Client: The target is the type VI secretion system amidase effector Tae4 from Massilia.

Target sequence: MALLLWRGKGATMKVSFAVLRMHFPDTDSVSLEELWQWLGYPEHIGNINFSNTCAVRMSMALLGAGFPSPGAYPIKAGKFKGKMIETRQRKLSAWLVRHLGQPEKYKSGIEAQKAIGTKRGIISFFQLHGPTDNQGHIAIVGADKWQTFRCGPEREDSPTGCFWNSVEVWFWPLK

Starting minibinder: MTDDELAELIRQFLQGKYDTTQANFRAAKNSPKSTGAEVREAHATLRTWRAIFLAYEVLLDEAD

Folding the sequences together gives this model.
């Protein structure tokens, strides 16, 4: 993967969608239990506070794609031992603004779905279930699977309701 | 047949293998009739075809 870095461009970097997707540990490939085991945190398995792994999975994809550590949560085992992940969708999204630049921002999931169409890249949903919800979701979105975007790993075939009820969506298109 | 046409046929074949193995794994995982060994084999098969397909897409992207 060729990642172009400009000294005069500030903080923006580029990554191809194919490379990021290749390193993204989706839930069919890597279960929640396997993920925490791989990272050296078997004690997180069965703990509700560690059941939302979307930011962790995106962190792993970013590390695999050659980005610096996106957070401060240490990896204790495996290929990336000694590097750091981000476990929180909001913080990871802010990190992405600094490293990929400004996303396309949409006022709702419905608006985002229409505007993004078949484009591919990184998508981050804020307040998934409406204005009072503090849950977010971050994932990759592929051109051929847009409508099948799920509210979480367990809802891969779910209709668009969970993601598309979100209050705000950020989208970084990737080539 | 051009090289671009051949590359697209290969991509479509690999996409199909990935999609099929993903559906098979999900069916095995969710069936009360599946043994643990059957689920593990379906999972390994999915991981194999996913890795092949995604690596091929990286190669196509780099040739762009």
């Amino acid at each position: 993967m060729a990642l172009l870095l400009w000294r005069g461009k500030g903080a923006t970097m580029k990554v191809s969608f194919a490379v990021l997707r290749m390193h993204f540990p989706d839930t069919d490939s890597v279960s929640l239990e396997e993920l925490w085991q791989w990272l050296g945190y078997p004690e997180h398995i069965g703990n509700i506070n560690f059941s939302n792994t979307c930011a962790v999975r995106m962190s792993m994809a970013l590390l695999g794609a050659g980005f610096p550590s996106p957070g401060a949560y240490p990896i204790k085992a495996g290929k990336f031992k000694g590097k750091m992940i981000e476990t929180r969708q909001r913080k990871l999204s802010a990190w992405l603004v600094r490293h990929l630049g400004q996303p396309e921002k949409y006022k709702s999931g419905i608006e985002a779905q229409k505007a993004i169409g078949t484009k591919r890249g990184i998508i981050s949903f804020f307040q998934l279930h409406g204005p009072t919800d503090n849950q977010g979701h971050i994932a990759i979105v592929g051109a051929d699977k847009w409508q099948t975007f799920r509210c979480g790993p367990e809802r891969e075939d779910s209709p668009t309701g969970c993601f598309w009820n979100s209050v705000e969506v950020w989208f970084w298109p990737l080539k | 047949m051009t090289d671009d046409e051949l590359a697209e046929l290969i991509r479509q074949f690999l996409q199909g293998k990935y999609d099929t193995t993903q559906a098979n794994f999900r069916a095995a995982k969710n069936s009360p009739k599946s043994t643990g060994a059957e689920v593990r084999e379906a999972h390994a098969t999915l991981r194999t075809w996913r890795a092949i397909f995604l690596a091929y897409e990286v190669l196509l992207d780099e040739a762009d």

Consultant: All structures and mutation effects here come from computational predictions, not measurements.

Client: What happens with glycine in place of Gln22, in the binder's first helix?

Consultant: The starting design has no reliable placement on the target, so Gln22 has no contacts to describe yet. The mutation is predicted to impair binding, and the start remains our baseline. The mutant is not reliably placed either, and flexible glycine may weaken the helix.

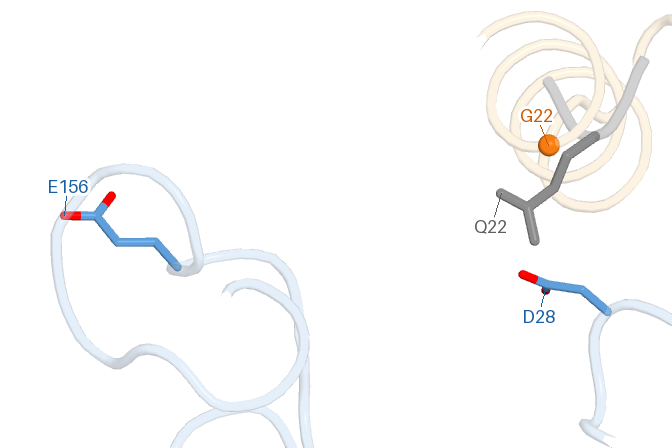
Glycine in place of Gln22 near target Asp28 and Glu156, with the old side chain gray, the new residue orange and target residues blue. In every panel, a dashed line is a polar contact in that particular model; the discussion ignores those that don't recur across predictions.

Client: And lysine in place of Gln15, in the same helix?

Consultant: Gln15 likewise has no assignable contacts. The predicted effect is strongly positive, and this mutant becomes the baseline. The binder now settles onto the target, yet Lys15 makes no consistent contact, so direct interactions don't explain the gain.

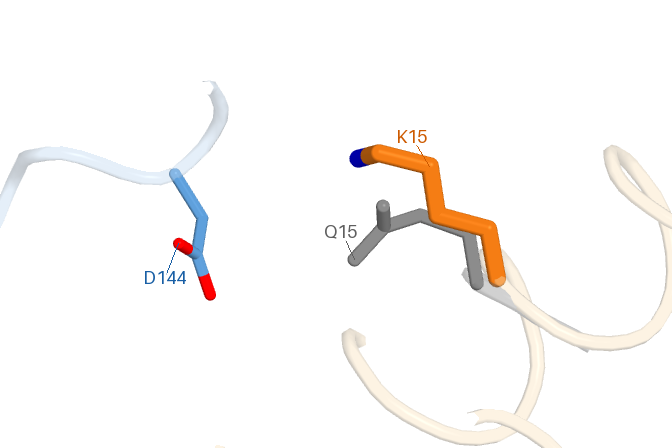
Lysine in place of Gln15, with target Asp144.

Client: What about leucine in place of both Phe25 and Val58?

Consultant: Phe25, in the first helix, rests against target Asp28; Val58, in the second, meets target Ala18, Val19 and Met22. The pair is computed to be highly unfavorable and is dropped. No dependable binding position remains. Losing the ring or crowding valine's nonpolar patch could each be responsible.

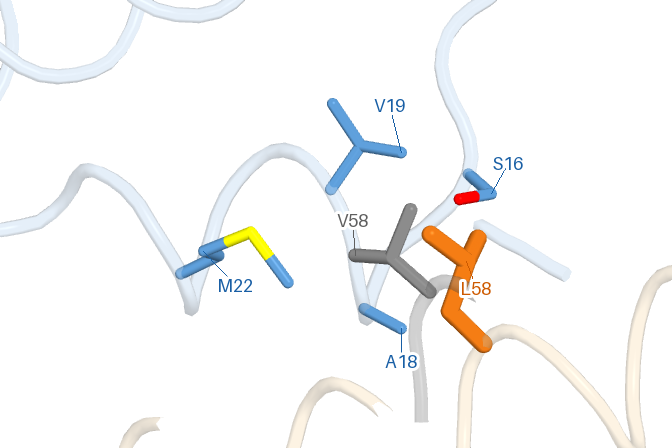
Leucine in place of Val58, with target Ser16, Ala18, Val19 and Met22.

Client: How does lysine fare in place of Arg50?

Consultant: From the second helix, Arg50 forms a salt bridge with target Asp26, hydrogen-bonds to the backbone of target Phe24 and lies against target Ser29. Lysine is predicted to impair binding severely, so arginine stays. The mutant's placement is uncertain, suggesting that charge alone cannot replace arginine's reach and multiple hydrogen-bond donors.

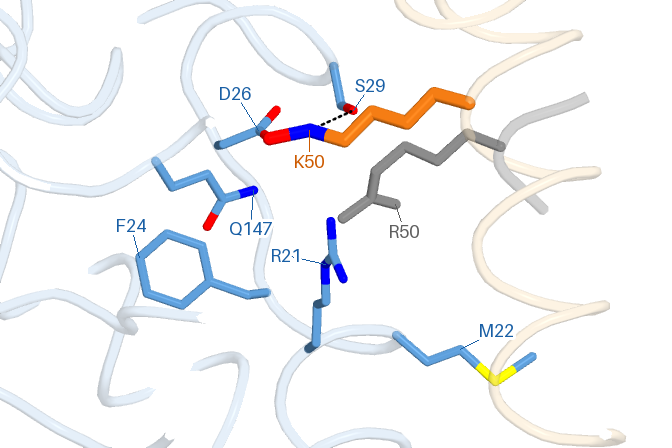
Lysine in place of Arg50, with target Phe24, Asp26 and Ser29.

Client: And tyrosine in place of Arg26?

Consultant: Arg26 reaches from the first helix to form a salt bridge with target Asp28. The predicted effect is strongly negative, and the baseline stands. The complex is no longer well defined, probably because neutral tyrosine cannot supply that charge pairing.

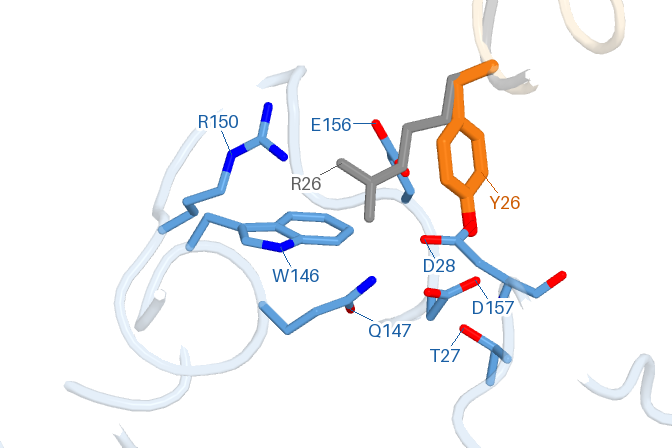
Tyrosine in place of Arg26, overlaid on the baseline's pose near target Thr27, Asp28 and Trp146.

Client: Suppose we put leucine in place of Lys29 and glutamate in place of Leu46?

Consultant: Lys29, in the first helix, has no regular target partner, while Leu46, in the second, sits against target Asp28. This combination is computed to be very unfavorable and is not kept. The binder loses its clear placement. Repulsion between glutamate and that aspartate is plausible, though neither mutation is isolated.

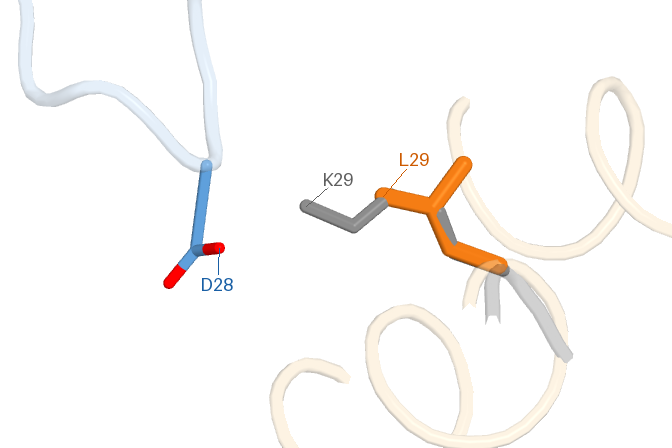
Leucine in place of Lys29, overlaid on the baseline's pose with target Asp28.

Client: What does aspartate do in place of Glu57?

Consultant: Glu57, on the second helix, makes a salt bridge with target Arg21. The mutation is predicted to impair binding greatly, so glutamate remains. No reliable complex emerges. Aspartate keeps the charge but is shorter and less suited to helices, and either difference might matter.

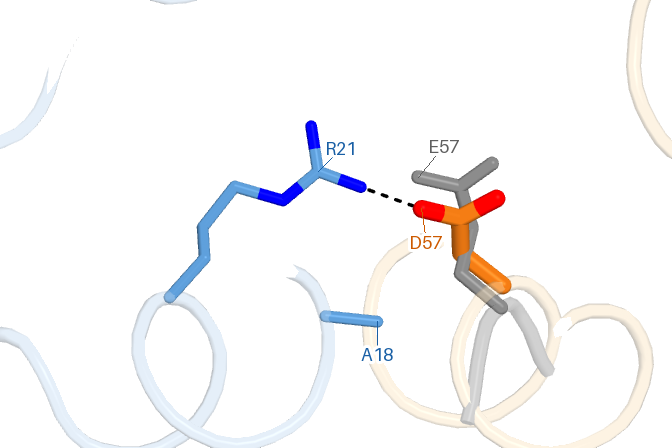
Aspartate in place of Glu57, with target Ala18 and Arg21.

Client: And threonine in place of Asp61?

Consultant: Asp61, late in the second helix, hydrogen-bonds to target Ser16. The predicted effect is about neutral, and the baseline is retained. Threonine only grazes target Ser16, Ala18 and Arg120, which suggests the hydrogen bond is dispensable.

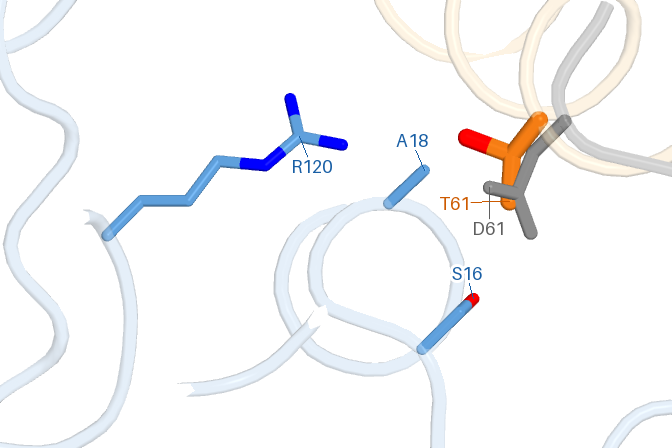
Threonine in place of Asp61, with target Ser16, Ala18 and Arg120.

Client: What about alanine in place of Asp4?

Consultant: Asp4 lies early in the first helix, away from the target. Alanine is predicted to improve binding and joins the baseline. It makes no lasting contact itself, but binder Lys15 now leans on target Asp144. The benefit may be indirect, perhaps through alanine's preference for helices.

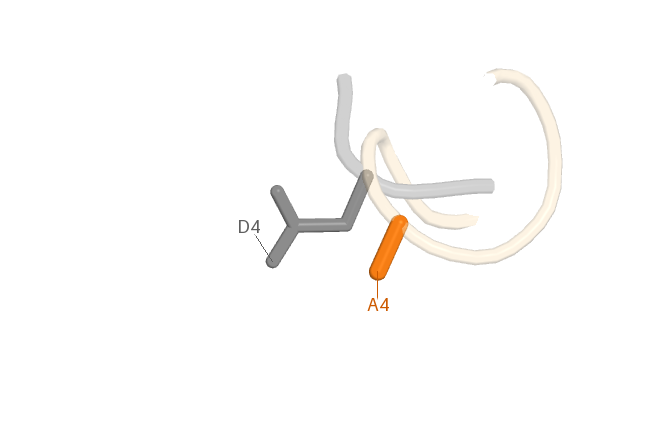
Alanine in place of Asp4, with no target residue close enough to show.

Client: How about phenylalanine in place of Leu46?

Consultant: Leu46 still sits against target Asp28. The mutation is computed to be favorable and is carried forward. Phenylalanine contacts the same residue, although binder Arg47 loses a hydrogen bond to the backbone of target Ser29. A broad, uncharged ring may cover this loop better, without the repulsion expected from glutamate.

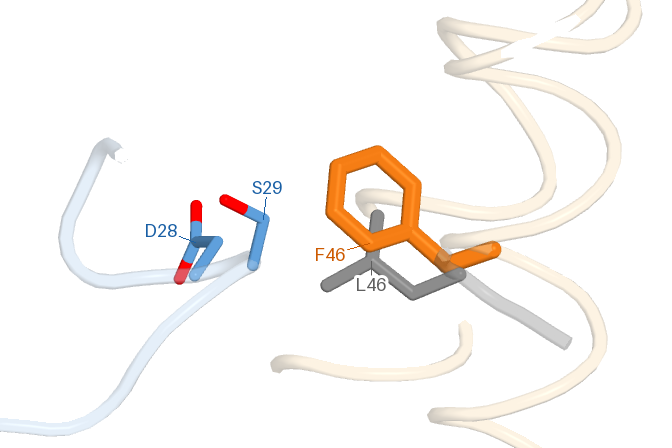
Phenylalanine in place of Leu46, with target Asp28 and Ser29.

Client: And glutamate in place of Arg26, with leucine in place of Val58?

Consultant: Arg26 lies against target Asp28 and pairs with its charge; Val58 touches target Ala18, Val19 and Met22. The predicted effect is sharply negative, so neither is adopted. The binder's position becomes uncertain. Charge reversal probably repels the aspartate, but leucine, never examined alone here, may contribute.

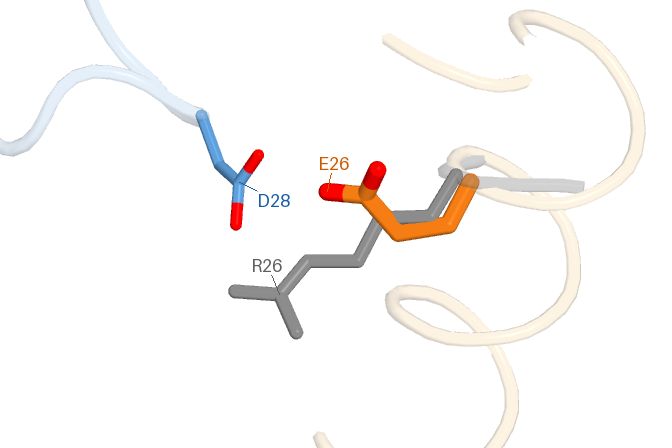
Glutamate in place of Arg26, overlaid on the baseline's pose beside target Asp28.

Client: What follows from tyrosine in place of Phe53 and glutamine in place of Asp64?

Consultant: Phe53, in the second helix, brushes target Arg21, and Asp64, at the binder's tail, just reaches target Lys175. Together the mutations are predicted to improve binding, and both enter the baseline. Tyr53 keeps the light touch, Gln64 has no stable partner, and binder Glu57 loses its salt bridge to target Arg21. These contacts don't explain the gain, but they suggest that bridge is not essential.

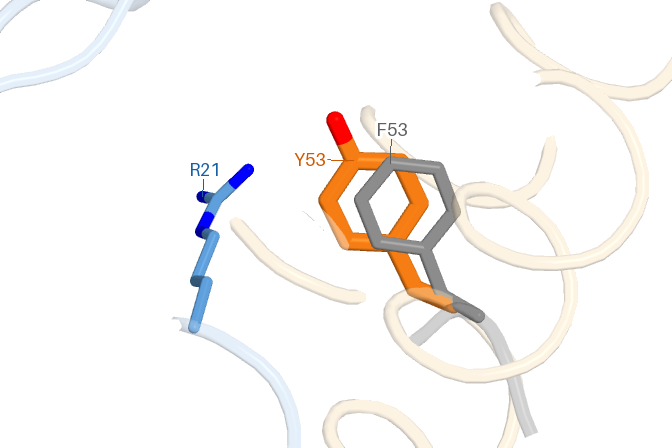
Tyrosine in place of Phe53, with target Arg21.

Client: What about tyrosine in place of His43 and tryptophan in place of Leu54?

Consultant: Both are in the second helix. His43 hydrogen-bonds to the target backbone at Asp28 and Ser29, while Leu54 nestles against target Arg21 and Met22. The pair is computed to be strongly unfavorable and is discarded. The mutant has no trustworthy placement; either larger side chain could disrupt a close fit.

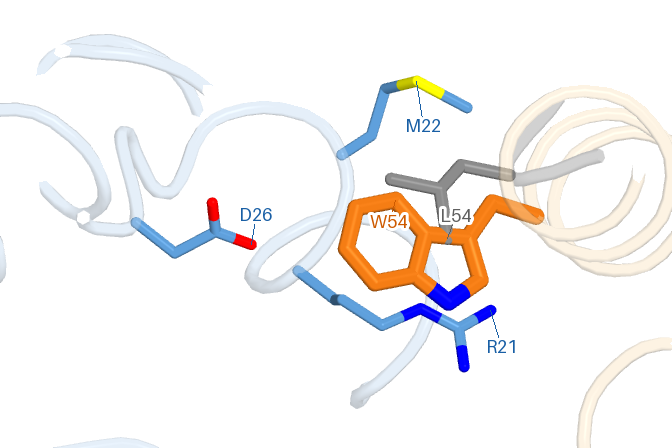
Tryptophan in place of Leu54, with target Arg21, Met22 and Asp26.

Client: And arginine in place of Gln22, plus tyrosine in place of Arg47?

Consultant: In this baseline, Gln22 hydrogen-bonds to target Asp28, and Arg47, on the second helix, forms a salt bridge with target Glu34. The mutations are predicted to impair binding heavily, so both are left out. No clear binding arrangement survives. Crowding around the aspartate or loss of the bridge could explain it.

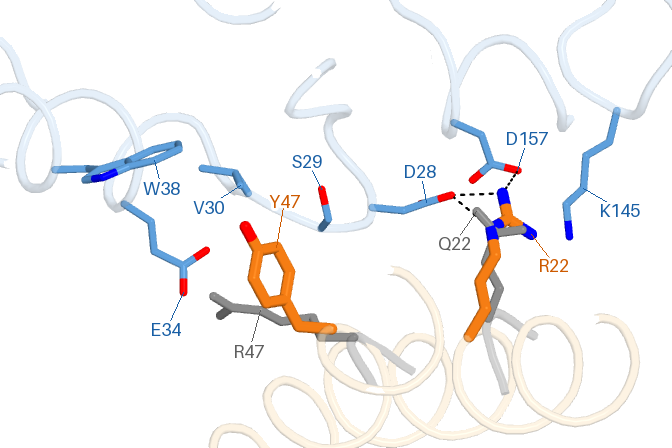
Tyrosine in place of Arg47 and arginine in place of Gln22, with target Asp28, Glu34 and Trp38.

Client: How does lysine do in place of Ala42?

Consultant: Ala42, in the second helix, has no persistent target contact. Predicted binding is essentially unchanged, and alanine stays. Lysine finds no partner either, which probably explains the tolerance.

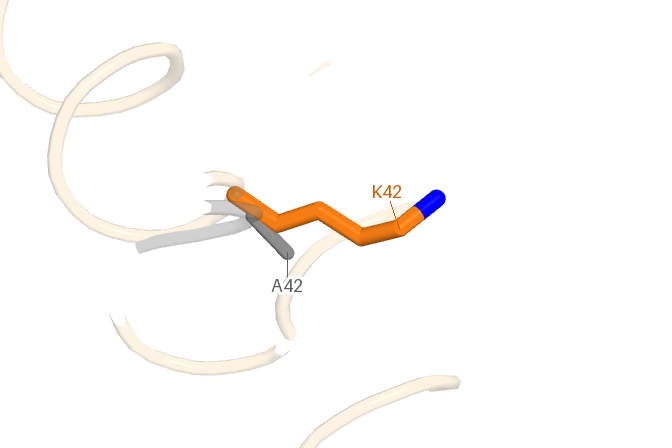
Lysine in place of Ala42, with no target residue near enough to draw.

Client: And glutamine in place of Leu54?

Consultant: Leu54 rests on target Arg21 and Met22. The predicted effect is strongly negative, and the baseline holds. The mutant cannot be placed reliably. This spot seems to need a nonpolar side chain of moderate size, which also fits the tryptophan-containing mutant.

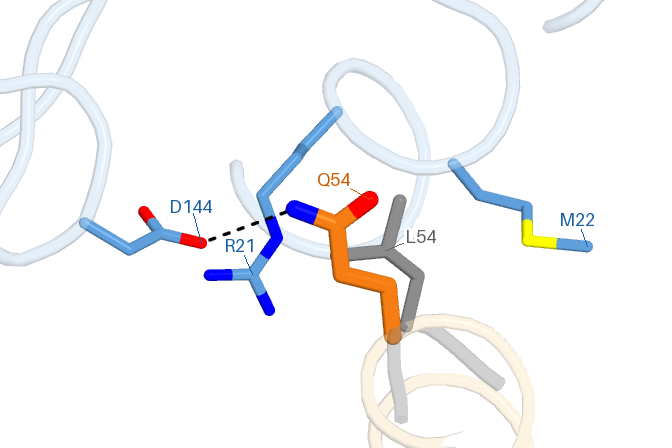
Glutamine in place of Leu54, with target Arg21, Met22 and Asp144.

Client: Which design comes out best overall?

Consultant: The baseline carrying Ala4, Lys15, Phe46, Tyr53 and Gln64. It is predicted to bind far better than the start, with a confidently modelled interface.

Its sequence: MTDAELAELIRQFLKGKYDTTQANFRAAKNSPKSTGAEVREAHATFRTWRAIYLAYEVLLDEAQ

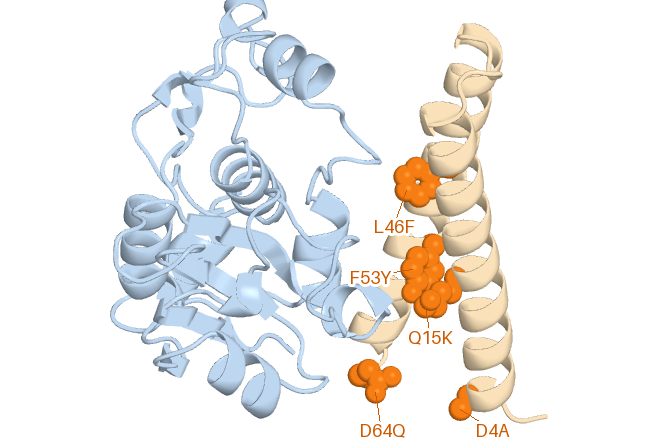
The final complex, with the target pale blue, the binder pale orange and side chains that differ from the start as orange spheres.

Client: So what does this target want from a binder?

Consultant: The predictions favor surrounding the target's acidic loop, especially Asp28. On the binder, that means positive Arg26, hydrogen-bonding Gln22 and His43, and aromatic Phe25 and Phe46. Binder Arg50 engages target Asp26 and the nearby backbone, while binder Arg47 pairs with target Glu34. Single mutations support Arg26, Phe46 and Arg50 most directly.

Against the target helix bearing Ala18, Val19, Arg21 and Met22, the predictions favor modest nonpolar side chains, the binder's Leu54 and Val58. Nearby, binder Asp61 reaches target Ser16, Ala18 and Arg120, though threonine is tolerated. Binder Lys15 and Ala4 are also favored, for less clear reasons.

The predictions argue against replacing the binder's interface arginines, even with lysine at position 50, and against glycine at 22, glutamine at 54 or aspartate at 57. Less certainly, since the evidence comes from paired mutations, they disfavor acidic side chains facing target Asp28 and extra bulk at binder positions 43, 54 and 58.